The target was the initiator Rep protein WH1 domain-containing protein from Planococcus.

Target sequence: MGVFILEHQIINEGKYMMEIYQGNALTEMEKKIIFIVASLVNKTDQEDQTYELPIDELYRFLELEGLNSHLQFKEIIDELMSKVVEIPREDGGWLMTHWLASVKYIKDTEVIQFTFSSKLMPYFLQLKRYLFNCKS

Starting binder sequence: NEELKKAVERFEKKFEQYKKAIENGVTDKQILQRGRFALAASKLSIMEGNAELAKKFADNFEEIFGAQ

Backbone model:
């Protein structure tokens, strides 16, 4: 019971958000980053929650290897953070934001810190709560 | 695909470990977060058909939670 719910939340949240808010064309690598960071979101998190990942494990997941891995990662993040997410509003207006508000490398700690846009975070939290209560 | 079946089986075993650890009261946020990352990475790799990477992350999960 709980196993399938957790698995469902991890995968469906990222896919659901991308299917609804397709205002920008993400590369496969950018999608992988959003998917994996979204998997860390808990329903009780704050809108400014920081997510921390060990750099070696993240790079392994992204299949970044060799001397250029840090440069490749920074280039991917730079492109991802330049992309706009457009969210249509019920009042007929729109909200434009980004997927990630910040990505921070902490030298000599071997971790990367991520934050989602604070404007995007409520959508992840609502989806997380909805999917957690659904049976699969 | 035999290697993908093995990756699925290993993921399912580690996911049961994770569930039991939660039930047994593991509360360290960093341990939980790293474990969840490893499981998510393993599952996403399975969905991409990358059995080798999926198994590596299931093993990484064991390193994180097997010491608990």

Every structure and binding effect described here was predicted by computation, not measured.

## Variant 1: Q33A, F57K

Predicted affinity for the target after Q33A and F57K: reduced. Binder Phe57, on helix 3, had packed against target Glu57, Arg60 and Phe61, while binder Gln33, on helix 2, only grazed the target. The variant could not be placed reliably. A lysine beside target Arg60 may have been unfavorable, though neither change was tested alone.

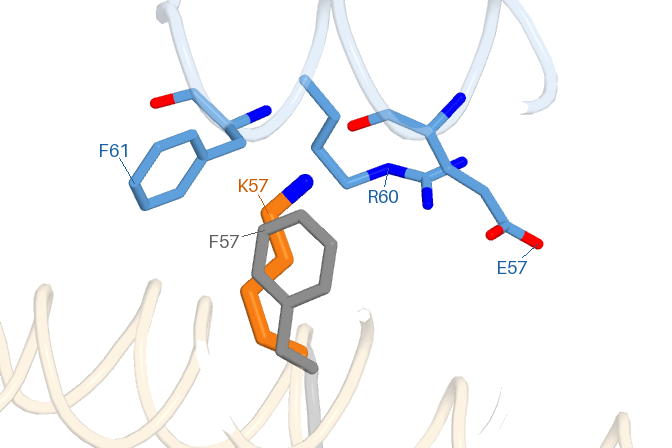
F57K overlaid on the earlier pose near target Glu57, Arg60 and Phe61, with the old side chain gray, the new one orange and target residues blue. The close-ups each come from a single predicted structure, whose polar contacts are dashed; the discussion ignores those that don't recur across predictions.

## Variant 2: M47R, L53F

The binder was changed by M47R and L53F, and weaker predicted binding followed. Binder Met47, on helix 2, had no stable partner, but Leu53, on helix 3, had rested on target Arg60, Phe61 and Glu63. No dependable complex emerged to show whether the larger ring or the new charge was responsible.

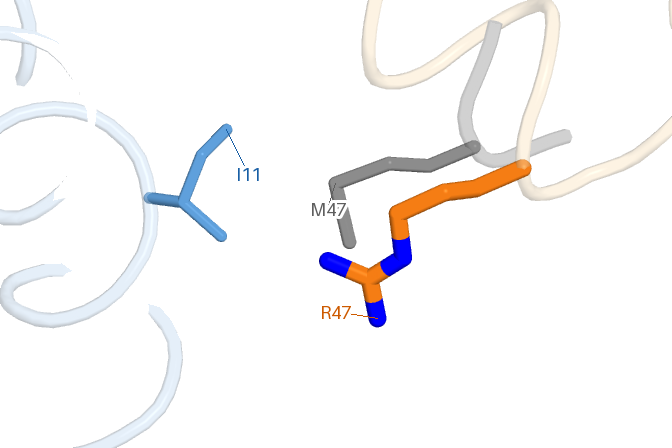
M47R overlaid on the earlier pose, with target Ile11.

## Variant 3: F57L, N60E

Tried F57L and N60E; binding dropped, per the model. Both sat on binder helix 3 near target Glu57, which Phe57 had packed against and Asn60 had brushed. The variant's placement was uncertain. Reduced packing from leucine and repulsion between the glutamates were both plausible causes.

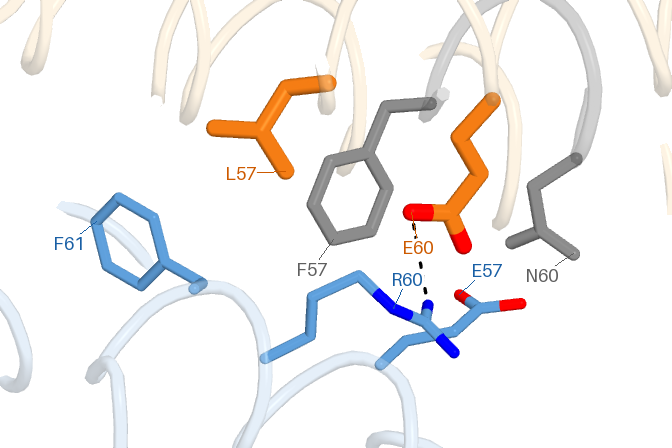
F57L and N60E with target Glu57, Arg60 and Phe61.

## Variant 4: F37Y, F57L

The F37Y and F57L variant's predicted affinity decreased. Binder Phe37, on helix 2, had nestled among target Ile36, Leu53, Glu57 and Leu58. A tyrosine hydroxyl might suit that largely nonpolar pocket poorly, but no trustworthy pose was found, and the binder had also lost its Phe57 ring.

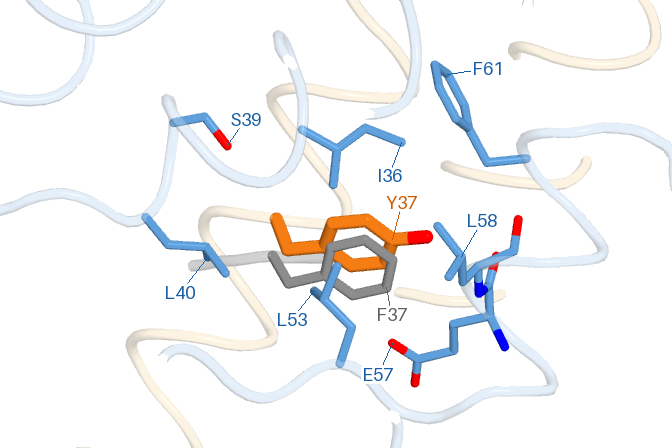
F37Y among target Ile36, Leu53, Glu57 and Leu58.

## Variant 5: F15Q, N60L

Computed affinity after F15Q and N60L: improved. Binder Leu60 packed against target Glu57, probably along its nonpolar stem, where asparagine had hardly made contact. On binder helix 1, Phe15 had skimmed target Phe4 and Glu7, whereas Gln15 skimmed target Cys134.

The binder also shifted, bringing its Ala40 onto target Phe132 and its Leu44 onto target Lys32. Its Arg36 lost a hydrogen bond to target Asn42, and its Phe57 left target Glu57. Neither change could be credited alone, and both entered the working design.

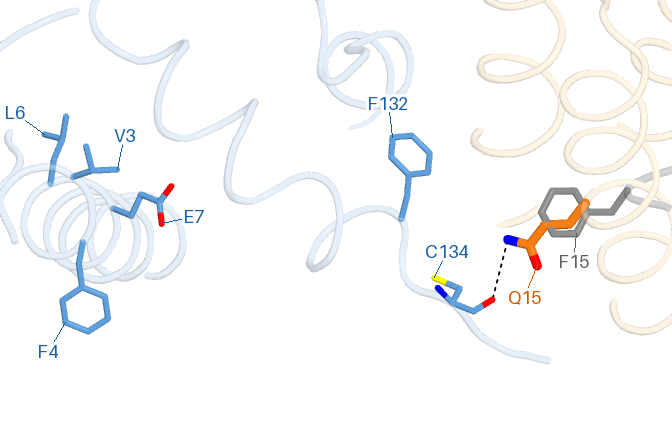
F15Q with target Phe4, Glu7, Phe132 and Cys134.

## Variant 6: E12N, F37Y

The working design was changed by E12N and F37Y, with severe impairment of predicted binding. Binder Glu12, on helix 1, had no lasting contact, while Phe37 had lain against target Ile36, Leu53, Glu57 and Phe61. The complex was again poorly defined with tyrosine, adding to the suspicion about its hydroxyl.

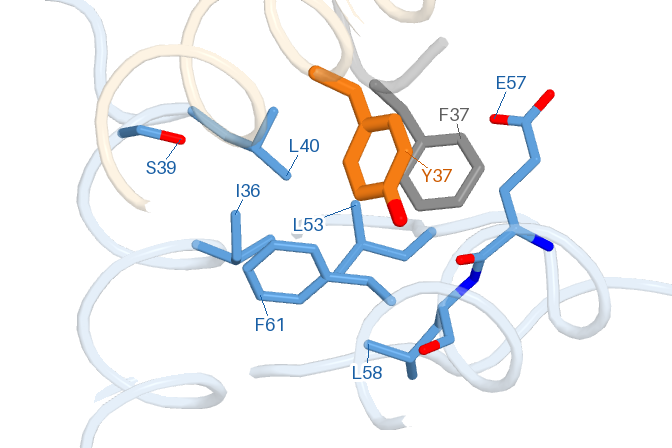
F37Y with target Ile36, Leu53, Glu57 and Phe61.

## Variant 7: R34K

Tried R34K; modelled binding fell. Arg34, on binder helix 2, had formed a salt bridge with target Glu57, whereas lysine held no consistent contact. Binder Phe37 also lost target Phe61, although binder Glu48 gained packing against target Lys32. Positive charge alone seemed insufficient, perhaps because arginine reaches farther and offers more hydrogen bonds.

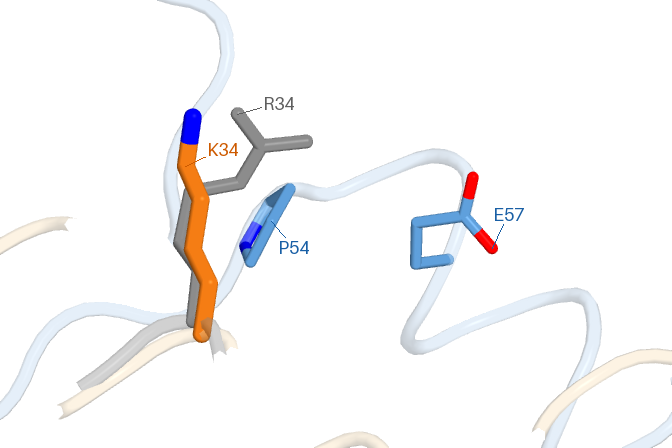
R34K beside target Pro54 and Glu57.

## Variant 8: A40L, A41K

The A40L and A41K variant's computed affinity decreased sharply. On binder helix 2, Ala40 had sat against target Phe35 and Phe132, and Ala41 against target Phe61. No reliable arrangement remained. The alanines probably allowed a close approach that longer side chains obstructed.

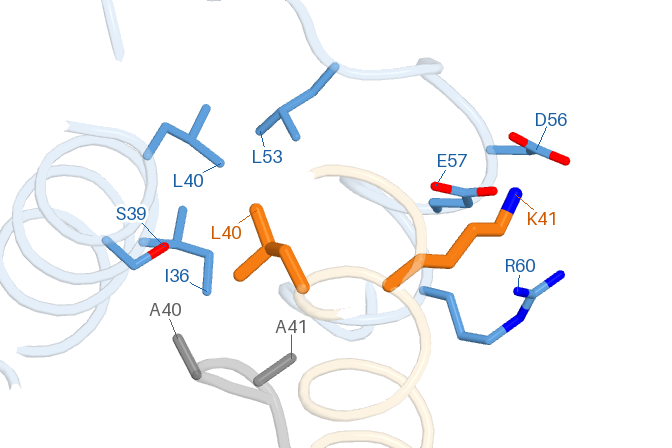
A40L and A41K overlaid on the earlier pose, with target Ile36, Ser39, Leu40 and Glu57.

## Variant 9: K19W, R36Y

Predicted affinity after K19W and R36Y: greatly reduced. Lys19, on binder helix 1, had no regular partner. Arg36, on binder helix 2, had packed against target Leu40 and hydrogen-bonded to its backbone, despite the nearby positive charge of target Lys128. A rigid ring may have been unable to do likewise, but the new pose was too uncertain to tell.

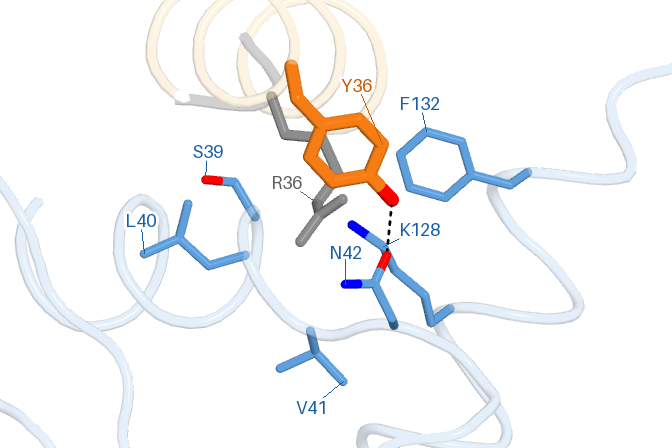
R36Y with target Ser39, Leu40, Asn42 and Lys128.

## Variant 10: F57M

The binder was changed by F57M, and a large enhancement of predicted binding followed. Methionine packed against target Arg60 and Phe61, as phenylalanine had. Elsewhere, binder Phe37 gained target Leu58, binder Leu53 gained target Phe61, and binder Glu63 formed a salt bridge with target Arg60. The bridge from binder Glu48 to target Lys32 was lost.

The flexible, unbranched side chain plausibly let its neighbors settle closer while keeping the patch covered. F57M was carried forward.

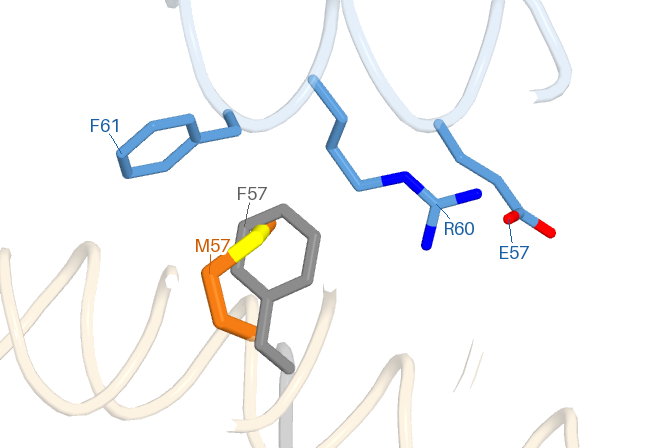
F57M against target Glu57, Arg60 and Phe61.

## Variant 11: A41Y, E48S

Tried A41Y and E48S; binding dropped steeply, per the model. Glu48, on binder helix 2, had lain near the like-charged target Glu28, so serine might have offered relief. However, tyrosine probably could not fit where binder Ala41 had met target Phe61. With no credible pose, crowding remained an inference.

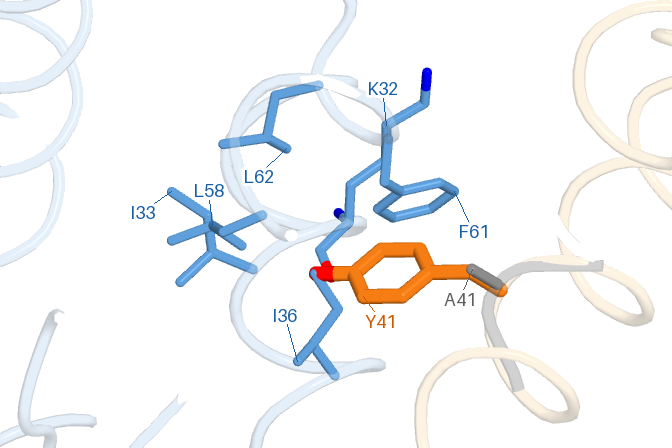
A41Y overlaid on the earlier pose, with target Lys32, Ile36, Leu58 and Phe61.

## Variant 12: M47L

The M47L variant's predicted affinity was roughly maintained. Neither side chain held a persistent target contact, which may explain the tolerance. Binder Lys43 gained a hydrogen bond to the backbone of target Phe132 without clear benefit, and the working design kept Met47.

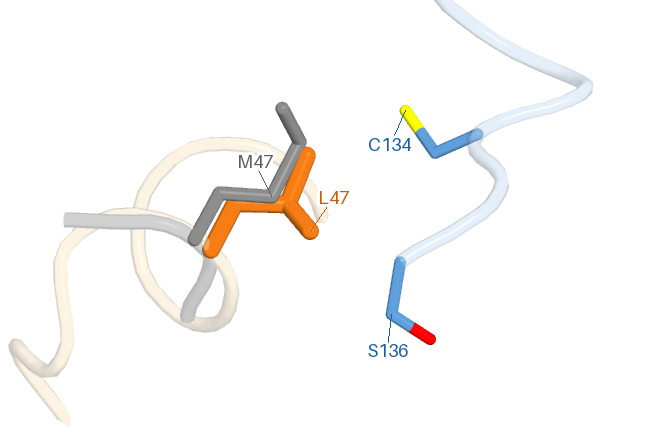
M47L with target Cys134 and Ser136.

## Variant 13: Q33E, K43R

Modelled affinity after Q33E and K43R: reduced. Binder Gln33 had by now formed a hydrogen bond to the backbone of target Glu52. Glutamate, which lacks the amide donor, only brushed target Leu40 and Glu52. Farther along binder helix 2, Arg43 did not retain the packing of Lys43 against target Phe132. Either loss could have mattered.

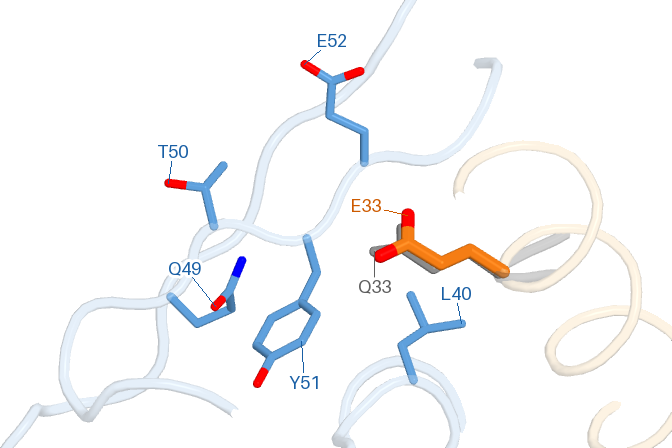
Q33E with target Leu40, Tyr51 and Glu52.

## Variant 14: L44E, L60A

The binder was changed by L44E and L60A, leaving predicted binding heavily impaired. Leu44, on binder helix 2, had contacted target Lys32, Phe35 and Phe61, and binder Leu60 had covered target Glu57. The variant had no well-defined placement. Burying a charge between aromatic rings was probably costly, and alanine offered less packing surface.

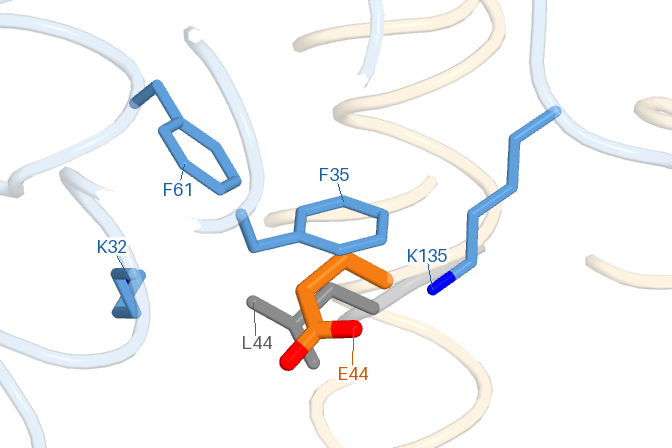
L44E among target Lys32, Phe35 and Phe61.

## Variant 15: K13R, R36Q

Tried K13R and R36Q; binding rose, per the model. Position 13, on binder helix 1, had no stable contact before or after. Binder Arg36 had hydrogen-bonded to the backbone of target Leu40, whereas glutamine bonded to the backbone of target Ser39 and packed against Leu40. A neutral donor may have been better suited near target Lys128, although R36Q was not tested alone. Both changes joined the working design.

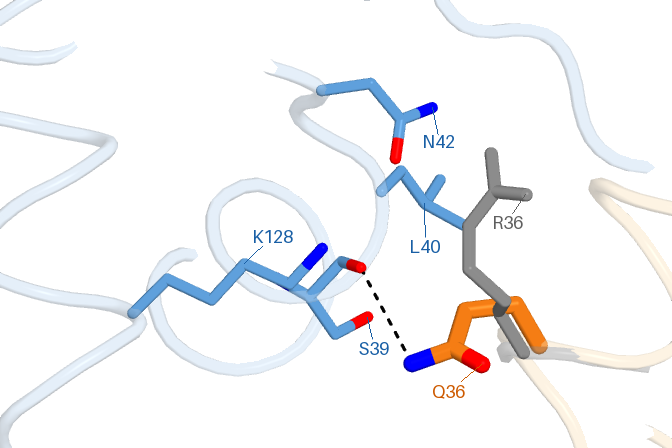
R36Q with target Ser39, Leu40 and Lys128.

## Variant 16: F37L, L60M

The F37L and L60M variant's expected affinity decreased greatly. Binder Leu37 kept target Ile36, Leu53 and Glu57 and added Pro54, but lost Leu58 and Phe61. Binder Ala40 also left target Phe132. Binder Met60 reached target Arg60 as well as Glu57, and binder Arg34 gained packing against that glutamate. These gains did not compensate, possibly because leucine underfilled the Phe37 pocket.

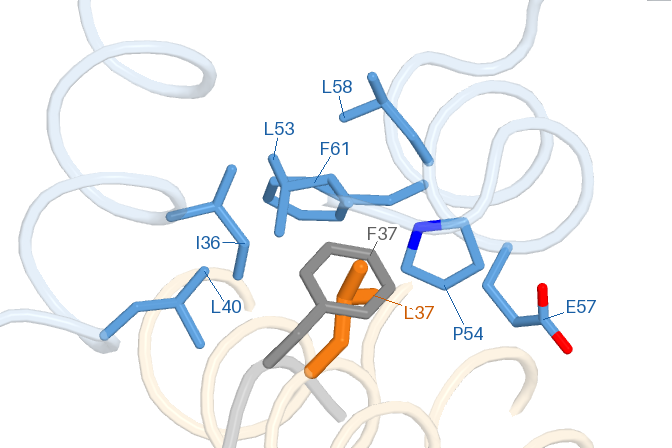
F37L among target Ile36, Leu53, Pro54, Leu58 and Phe61.

## Variant 17: Q36R, M57L

Predicted affinity after Q36R and M57L: much reduced. Binder Arg36 kept the backbone bond to target Ser39, but lost packing against target Leu40 and put positive charge near target Lys128. Binder Leu57 held target Phe61 but not Arg60.

The binder shifted, separating its Ala40 and Lys43 from target Phe132 and its Met47 from target Phe35. Its Gln30 gained a hydrogen bond to target Glu52, and its Gln33 packed against target Leu40. Repulsion and lost packing probably outweighed those additions.

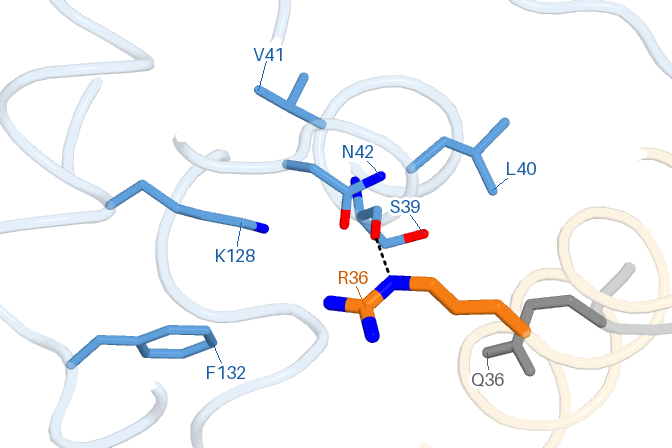
Q36R with target Ser39, Leu40, Lys128 and Phe132.

## Variant 18: R34K, L60D

The binder was changed by R34K and L60D, and computed binding weakened. This time binder Lys34 kept the salt bridge to target Glu57 and packed against it and Pro54. Binder Asp60 lost leucine's contact with that glutamate, perhaps through shorter reach and like charge.

New polar links joined binder Lys29 and Gln33 to target Glu52, and binder Gln30 to target Glu110. However, binder Gln33 and Gln36 lost their bonds to the target backbone, and binder Phe37 lost target Leu53. Neither change was kept.

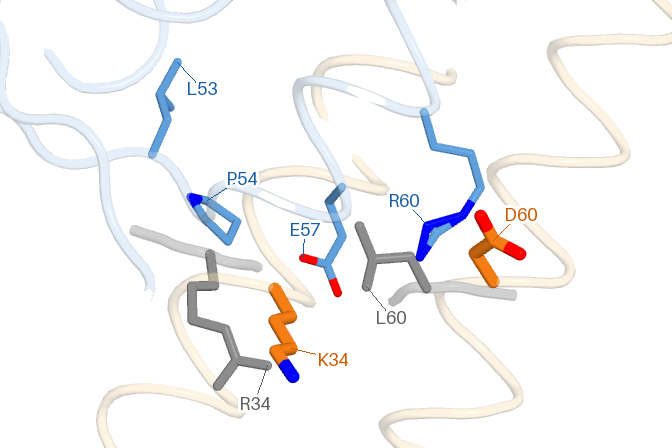
R34K and L60D with target Leu53, Pro54, Glu57 and Arg60.

## The resulting design

Variant 15 was the best overall, carrying K13R, F15Q, R36Q, F57M and N60L. It was predicted to bind far better than the starting design, with a confidently modelled interface.

Final sequence: NEELKKAVERFERKQEQYKKAIENGVTDKQILQRGQFALAASKLSIMEGNAELAKKMADLFEEIFGAQ

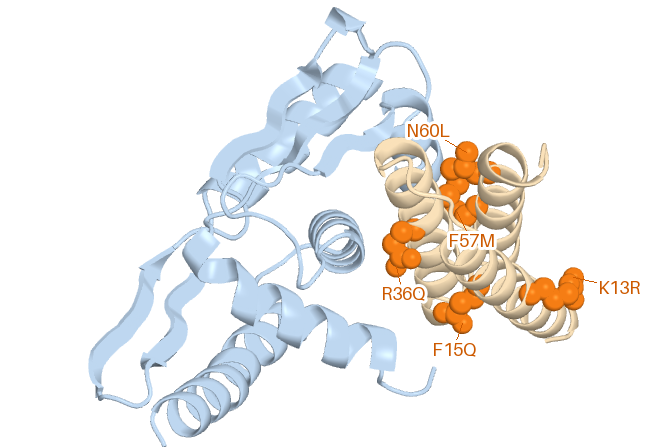
The whole final complex, with the target pale blue, the binder pale orange and side chains that differ from the start as orange spheres.

## What the predictions favored

The predictions favored a nonpolar core on binder helix 2. Phe37 filled the pocket of target Ile36, Leu53, Glu57, Leu58 and Phe61, and binder Leu44 covered target Lys32, Phe35 and Phe61. Small residues at binder positions 40 and 41 met target Phe132 and Phe61. Around this core, binder Arg34 paired with target Glu57, binder Gln33 and Gln36 made neutral hydrogen bonds to the target backbone, and binder Lys43 lay against target Phe132.

On helix 3, flexible Met57 over target Arg60 and Phe61 gave the clearest predicted gain from a single change. Binder Leu53 and Leu60 extended the packing, and binder Glu63 paired with target Arg60.

The predictions disfavored lysine at binder position 34. The other warnings came from paired changes and were less certain: tyrosine or leucine at 37, bulk at 40 or 41, charge at 44, arginine or tyrosine at 36, lysine or leucine at 57, and acidic side chains at 33 or 60.